Mutating an antibody against ribosome-binding factor A

An arginine at the start of a short run of basic residues lay in the middle of the site, where the heavy and light chains of an antibody Fv both reached it. It belonged to the target, ribosome-binding factor A from the Patescibacteria group. All structures and changes in binding described here came from computation, and none was measured at the bench.

Target sequence: MKGDRLIKLNKELQKAFGAFVERESNKESLITVTRCDISPDLKNVIVFISVFPEDKEDSVIKFLERRKWDAREYIKSRITTRVIPFVDFQIDYGDKNRRHIDSLLKKENL

Starting antibody: VH: EVQLVESGGGLVKPGGSLKLSCTASGFTFSISQMSWVRQTPEKRLEWVAFINDNGRLKYYPDTVKGRFTISRDNAENTLYLQMSSLKSEDTAIYYCAREDKPSEYYWGLGTTLTVSS VL: DIQMTQSPSSLSASLGGRVTITCKASQDVRDYLAWYQHKPGKGPRLLIHYASKLAPGIPSRFSGSGSGRDYSFSISNLEPEDVATYYCLQTYGDESFGAGTKLELK

Modelled complex:
């Protein structure tokens, strides 16, 4: 089923990009690949990340965006598709918003 | 063959403005990361701007931040550098550069900016 | 900002000889280091990327090595066409170049 294959491929990509990001980490920030969103034609993938502390987000995005080619080369041997997608790194604002809301709720209730 | 052709250089007084252009051919411009790099009269090479493939991310060193703006038109295969509040230390040859891999620049021939009263 | 200290500033060597140029970074650049050749009237030419990998079409008499903060670039079997200025470039952080090494033949 086409939809199930995209879900499985996104999980493969998340695992592969997670390993790439961990390899490139400089220990000053925690970088997590939270999800991937591959296009239906398999040519492009958005790799969503979260960064701690949050004031390191811009430097991490800048670092990763300049290494898109390295990221793409890294995943070539680690995914099962014939087409290797072009990569775009973005902050996961969904995850960021959830953490912010959770922090506000805990502070207000505790 | 990859070609990067810069234009728009010239003589400008301090405090003035100038816009550089770079026309690209021989590669897929819309998926390429681009930079401007300058060579000073002392022969030093300095990076001055970066833009990612879709134009969403732009970066500058502190020496030009707030005065220089990089932009791109992917439909016209053209990179731009808008420069304002120009200083004598901005005098340089400005190169348009393609970066597909880290540290892999493919450079144009350059265009000369002279800032002098 | 990452400073690159390139040595020496100039070299003079004989045809067929070998030269070595070094670059030291103010911090670890994780092998994101390249070596460029620059001749007057031309744009810089990539020789080595990722510290040690030859760029396409570059002869194997050019080589790079090193890691962390300390990187070296060598030319063996020097030829007249090797007369140029050589630069290292790091791209781990905001891009920065070494000051350059001018190579001349004796």
């Amino acid at each position: 089923m086409k939809g199930d294959r995209l879900i499985k491929l996104n999980k493969e990509l998340q695992k592969a990009f997670g390993a790439f990001v961990e390899r490139e980490s400089n220990k000053e920030s925690l970088i997590t690949v939270t999800r991937c969103d591959i296009s239906p034609d398999l040519k492009n993938v958005i790799v969503f990340i979260s960064v701690f502390p949050e004031d390191k987000e811009d430097s991490v995005i800048k670092f990763l965006e300049r290494r898109k080619w390295d990221a793409r080369e890294y995943i070539k041997s680690r995914i099962t598709t014939r087409v290797i997608p072009f990569v775009d790194f973005q902050i996961d604002y969904g995850d960021k918003n959830r953490r912010h809301i959770d922090s506000l709720l805990k502070k207000e209730n505790l | 063959e990859v070609q990067l052709v810069e234009s728009g250089g010239g003589l400008v007084k301090p405090g003035g403005s100038l816009k550089l252009s770079c026309t690209a051919s021989g590669f897929t411009f819309s998926i390429s990361q681009m930079s401007w790099v300058r060579q000073t009269p002392e022969k030093r090479l300095e990076w001055v701007a970066f833009i990612n493939d879709n134009g969403r991310l732009k970066y500058y060193p502190d020496t030009v931040k707030g005065r220089f703006t990089i932009s791109r038109d992917n439909a016209e295969n053209t990179l731009y550098l808008q420069m304002s509040s120009l200083k004598s230390e901005d005098t340089a040859i400005y190169y348009c550069a393609r970066e597909d891999k880290p540290s892999e620049y493919y450079w144009g021939l350059g265009t000369t900016l002279t800032v002098s009263s | 900002d990452i400073q690159m200290t390139q040595s020496p500033s100039s070299l003079s060597a004989s045809l067929g000889g070998r030269v070595t140029i070094t670059c030291k970074a103010s911090q670890d650049v994780r092998d994101y280091l390249a070596w460029y050749q620059h001749k007057p009237g031309k744009g810089p030419r990539l020789l080595i990327h990722y510290a040690s990998k030859l760029a396409p079409g570059i002869p194997s008499r050019f080589s790079g090595s090193g890691s962390g903060r300390d990187y070296s670039f060598s030319i063996s079997n020097l030829e007249p066409e090797d007369v140029a200025t050589y630069y290292c470039l790091q791209t781990y952080g905001d891009e920065s170049f070494g000051a350059g090494t001018k190579l001349e033949l004796k």

Numbering runs sequentially along each chain, and antibody residues are marked heavy or light. That arginine, target R66, formed salt bridges with heavy E99 and light E95 and rested against heavy F50. CDR-H2 covered target I61, K62 and E65 and extended to the strand carrying D88, while the light chain met target R67 and the stretch around E24. This design was the first template, meaning the best design so far, on which each trial was built.

Trial 1 made heavy L57N in CDR-H2, where the leucine had packed against target I61 and E65. Predicted affinity fell, and the template was kept. The variant could not be placed reliably, but asparagine may have been too short and polar to cover that surface.

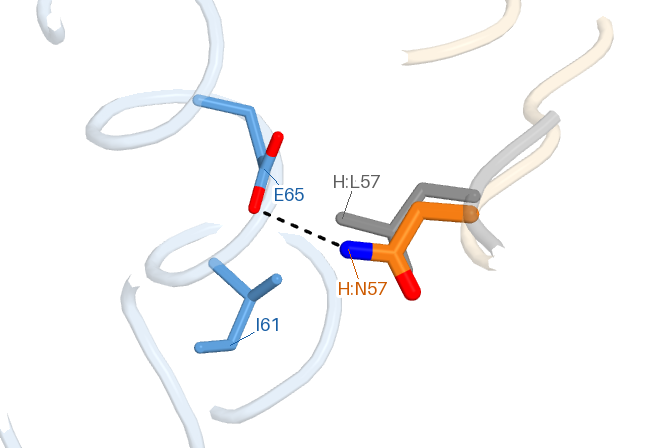
Heavy L57N beside target I61 and E65, with the old side chain gray, the new one orange and target residues blue. Each close-up shows one of several predicted models, with close polar atoms joined by dashes; the text goes by what most predictions agree on, which may be fewer bonds.

Trial 2 tested light T91M in CDR-L3, whose threonine had hydrogen bonded to target R67 through its backbone. The variant ranked about the same and was not adopted. Methionine preserved that bond, which needs no particular side chain, though light Y32 stopped packing against target E24.

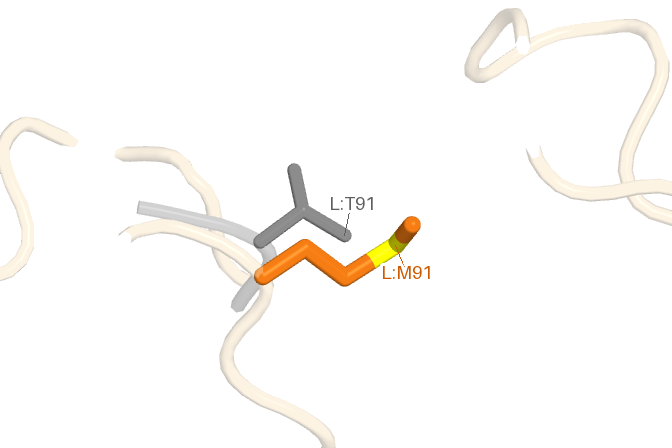
Light T91M, with no target residue near enough to be drawn.

In trial 3, heavy N52S shortened a CDR-H2 residue that hydrogen bonded to target E65. Predicted affinity was essentially unchanged, so the template stayed. Serine only grazed E65, heavy R56 lost its bond to the target F89 backbone, and light Y32 lost its packing on target E24. These contacts seemed dispensable in this template.

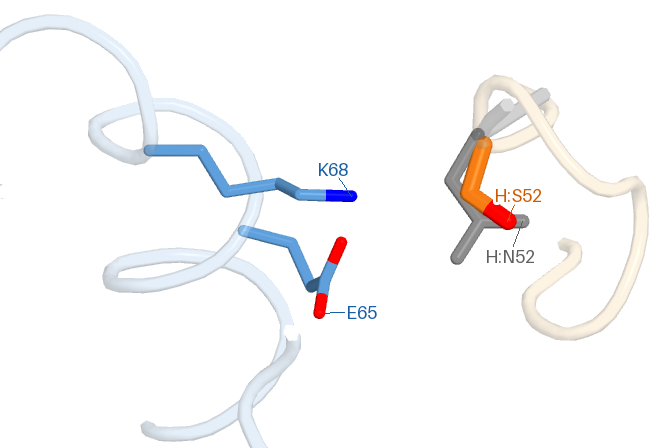
Heavy N52S with target E65 and K68.

Trial 4 combined heavy Y59W and heavy Y105I. The first tyrosine had lain against target K62 and bonded to its backbone; the second, in CDR-H3, had no consistent target contact. The pair was predicted to stabilize the complex and became the template. Tryptophan spread across target I61, K62 and E65, while isoleucine also found no steady partner. Light Y92 gained bonds to the backbone of target E24 and N26, and heavy R56 lost its bond to target F89. The larger ring plausibly covered more of the helix, although this trial could not separate the mutations.

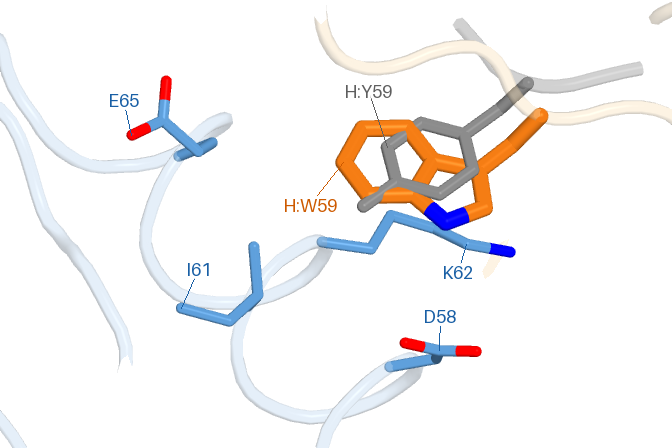
Heavy Y59W with target D58, I61, K62 and E65.

Trial 5 introduced heavy L57R, replacing a leucine that now touched only target E65. Predicted affinity rose, and the mutation was carried forward. Arginine packed along target I61 and E65, formed salt bridges with E65 and D88, and bonded to the F89 backbone. Unlike asparagine, it probably had enough hydrocarbon to stand in for leucine while delivering a positive charge to the acidic patch.

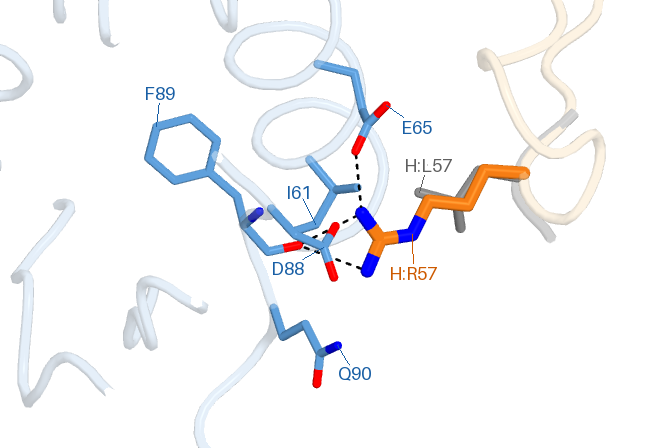
Heavy L57R with target I61, E65, D88, F89 and Q90.

Trial 6 paired heavy Q33K in CDR-H1 with heavy K101F in CDR-H3. The glutamine had bonded to the backbone of target E65, and the lysine had leaned on target W69. This variant ranked far worse and was dropped. No dependable placement emerged, so the contacts could not explain the loss or assign it to either mutation.

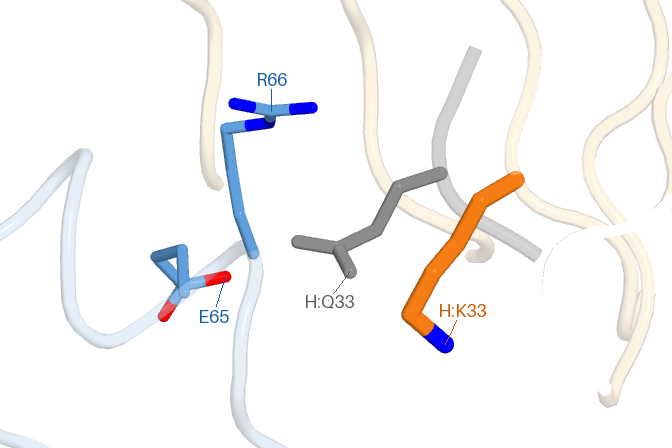
Heavy Q33K near target E65 and R66, with the variant laid onto the earlier design's pose.

Trial 7 made light R30Q and light T91S. The CDR-L1 arginine had bonded to the backbone of target R23 and S25; the threonine had packed against target R66 and used its own backbone to bond to R66 and R67. Together the mutations were predicted to diminish binding, and neither was kept. Glutamine merely rested on target N26, and serine retained only the R67 bond. The salt bridge from heavy E99 to target R66 also disappeared, as did bonds from light Y92, suggesting a disturbance that reached both chains.

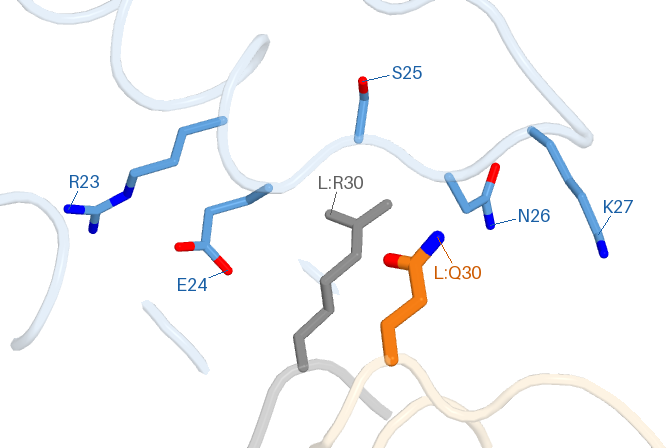
Light R30Q with target R23, E24, S25, N26 and K27.

Trial 8 took light R30Q alone, again replacing the arginine that reached the backbone of target R23 and S25. It was computed to be unfavorable, leaving the template in place. Glutamine hardly reached target R23 and E24, and light Y92 lost its bonds to the target E24 and N26 backbone. This mutation was thus costly even without light T91S, perhaps because arginine's length and charged tip suit exposed backbone carbonyls.

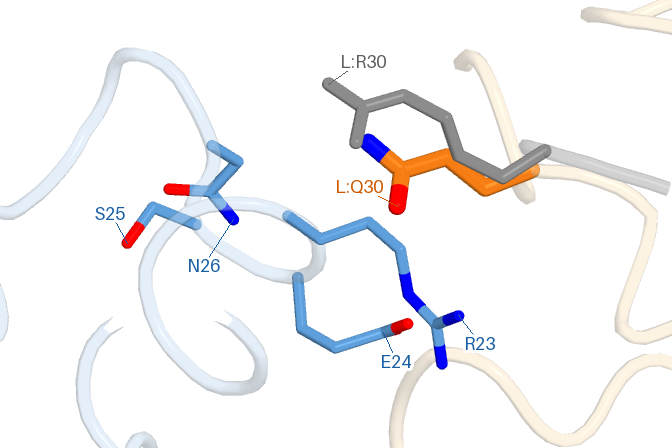
Light R30Q with target R23, E24, S25 and N26.

Trial 9 tried heavy W59R. In the current template, the tryptophan hydrogen bonded to target D58 and lay across D58, I61, K62 and E65. Predicted affinity fell sharply, and tryptophan stayed. The variant's position on the target was uncertain, but a flexible cation would plausibly be a poor substitute for a broad ring next to target K62.

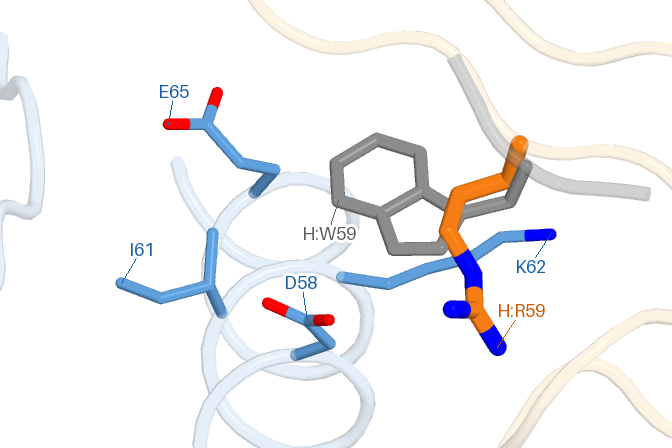
Heavy W59R with target D58, I61, K62 and E65.

Trial 10 joined light Y32Q to light T91Q. The CDR-L1 tyrosine had bonded to target E24 and D70 and packed against E24, while the threonine contacted target R66 and R67. The combination was predicted to destabilize the complex greatly and was set aside. Light Q32 bonded to target E24 and R67 but not D70, and light Q91 kept only the backbone bond to R67. Heavy Q33 and light Y92 lost hydrogen bonds too. Removing the ring may have mattered, since light position 91 had earlier accepted methionine, but neither glutamine was tested alone.

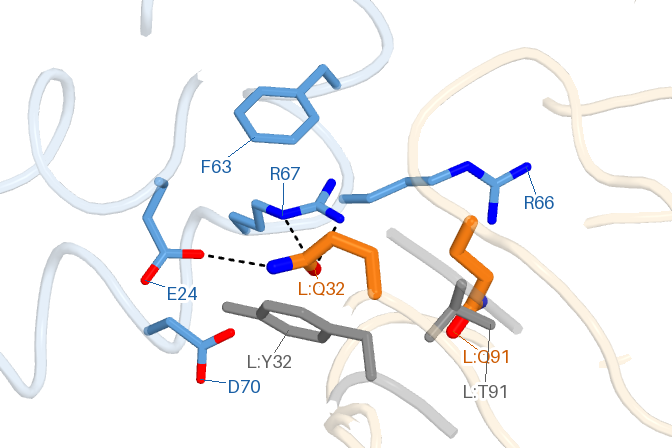
Light Y32Q and T91Q with target E24, F63, R66, R67 and D70.

In trial 11, light Y92L replaced a CDR-L3 tyrosine that packed against target N26 and F63 and hydrogen bonded to E24, N26 and R67. The variant ranked worse and was discarded. Leucine held on to F63 alone, and neighboring light G93 lost its backbone bond to target R66. Hydrophobic contact was apparently not enough without tyrosine's reach and hydroxyl.

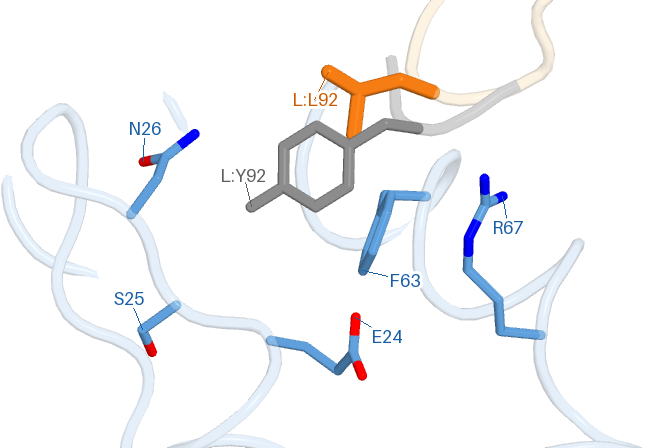
Light Y92L with target E24, S25, N26, F63 and R67.

Trial 12 made heavy E99F and light D94V, replacing acids that formed salt bridges with target R66 and K62, respectively. The pair was computed to be unfavorable, and the template stood. Phenylalanine packed against R66 and bonded to it through the backbone, while valine scarcely met K62. Lost charge pairing was a likely cause, though the share of each mutation was unresolved.

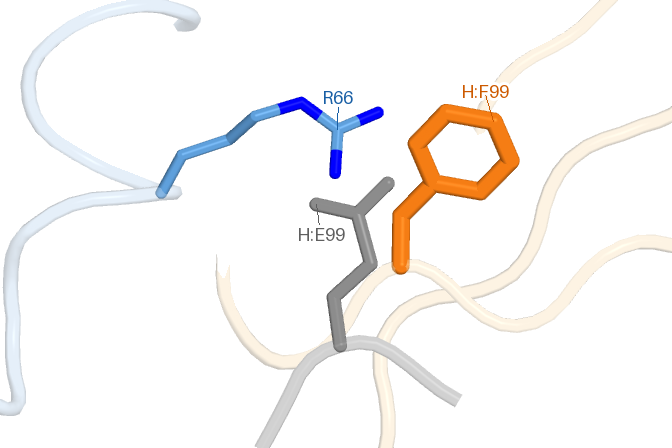
Heavy E99F with target R66.

Trial 13 made heavy W59Y, restoring the starting residue where tryptophan spanned target D58, I61, K62 and E65. This was predicted to diminish binding strongly, so tryptophan remained. Tyrosine touched only K62. The single reversion supported tryptophan as the useful part of trial 4 and suggested that ring size mattered, beyond simply being aromatic.

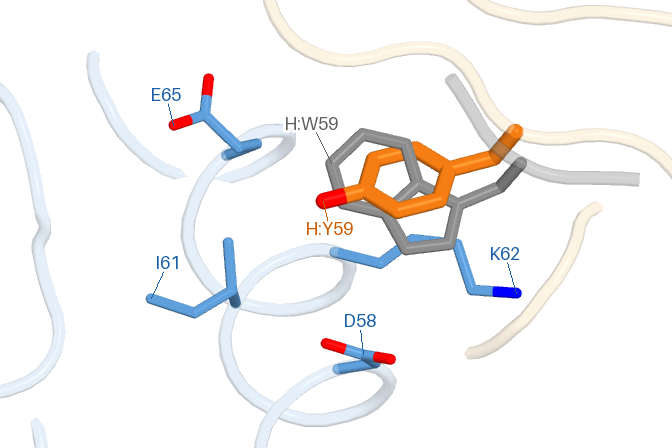
Heavy W59Y with target D58, I61, K62 and E65.

Trial 14 tested heavy E99P at the CDR-H3 glutamate paired with target R66. Predicted affinity fell, and the mutation was not retained. Proline made only glancing contact with R66, which also lost its bond to the light G93 backbone. As with phenylalanine, the missing negative charge offered a reasonable explanation, although proline may also have constrained the loop.

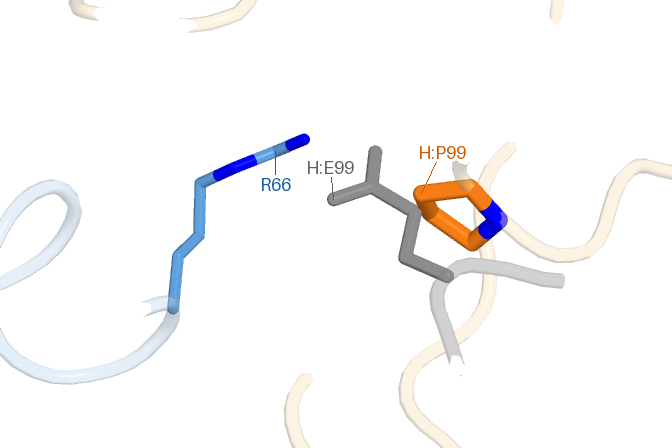
Heavy E99P near target R66, with the old binder laid onto the new pose.

Trial 15 introduced light G93E at a CDR-L3 glycine whose backbone bonded to target R66. The mutation was predicted to boost binding and entered the template. Glutamate kept the same bond and formed no salt bridge. Elsewhere, heavy I31 gained a backbone bond to target W69, light R30 packed against target S25, and light Y92 against target R67. Light Y92 gave up its bond to target E24, and light D94 its salt bridge with target K62. The glutamate's own contacts did not explain the gain, which may have come from a small resettling of the interface.

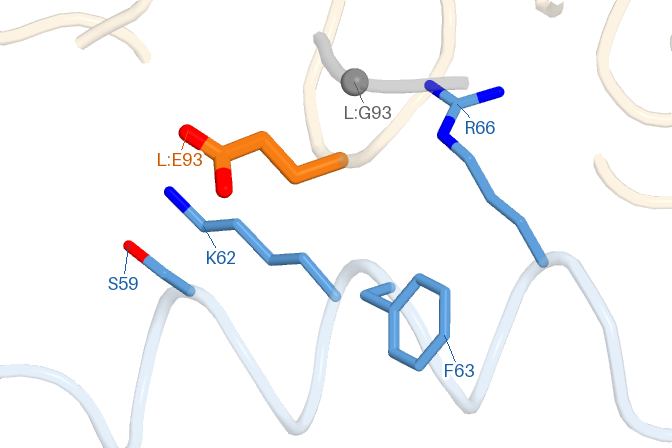
Light G93E with target S59, K62, F63 and R66.

In trial 16, light D94E lengthened an aspartate that by then only brushed target K62 and R66. The change was computed to be strongly unfavorable and was not kept. Glutamate restored the K62 salt bridge, but heavy I31 lost its bond to target W69, light Q27 lost contact with target N26 and E28, and light E93 came near the like-charged E28. Forming the bridge may have pulled the antibody away from better contacts.

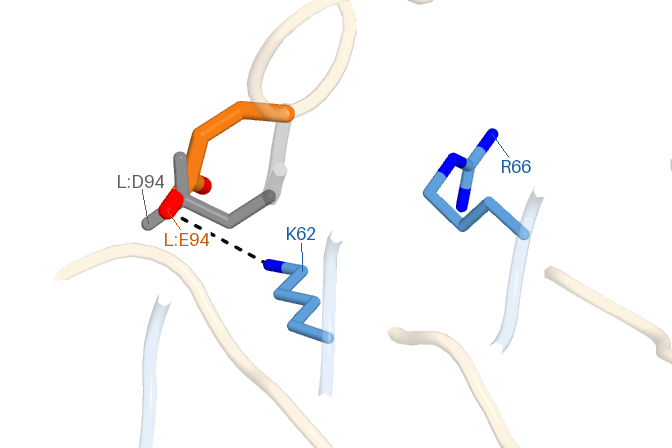
Light D94E with target K62 and R66.

The best design was the one from trial 15, carrying heavy L57R, Y59W and Y105I with light G93E. It ranked far better than the start, and its interface was predicted with confidence.

Final antibody: VH: EVQLVESGGGLVKPGGSLKLSCTASGFTFSISQMSWVRQTPEKRLEWVAFINDNGRRKWYPDTVKGRFTISRDNAENTLYLQMSSLKSEDTAIYYCAREDKPSEIYWGLGTTLTVSS VL: DIQMTQSPSSLSASLGGRVTITCKASQDVRDYLAWYQHKPGKGPRLLIHYASKLAPGIPSRFSGSGSGRDYSFSISNLEPEDVATYYCLQTYEDESFGAGTKLELK

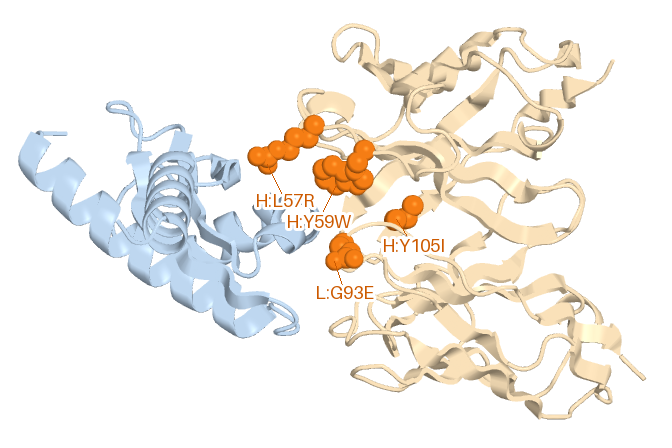
The final complex, with the target pale blue, the antibody pale orange and side chains that differ from the start as orange spheres.

On the heavy chain, the predictions favored tryptophan at 59 to cover the target helix around K62, arginine at 57 to reach target E65 and D88, and glutamate at 99 to pair with target R66. On the light chain, they favored arginine at 30 and tyrosine at 92 for bonding to the target backbone between R23 and N26, along with glutamate at 93. Heavy F50 and light E95 still flanked target R66 in the final design but were never varied. Heavy Q33, heavy K101 and light Y32 looked safer left alone, though that evidence came only from paired mutations. Heavy 52 tolerated serine, and light 91 methionine.

The predictions argued against a smaller ring or a cation at heavy 59, a short polar residue at heavy 57, removing the acid at heavy 99, and shortening light 30 or 92. They also disfavored lengthening light D94 to glutamate, where a salt bridge to target K62 came with losses across the rest of the site.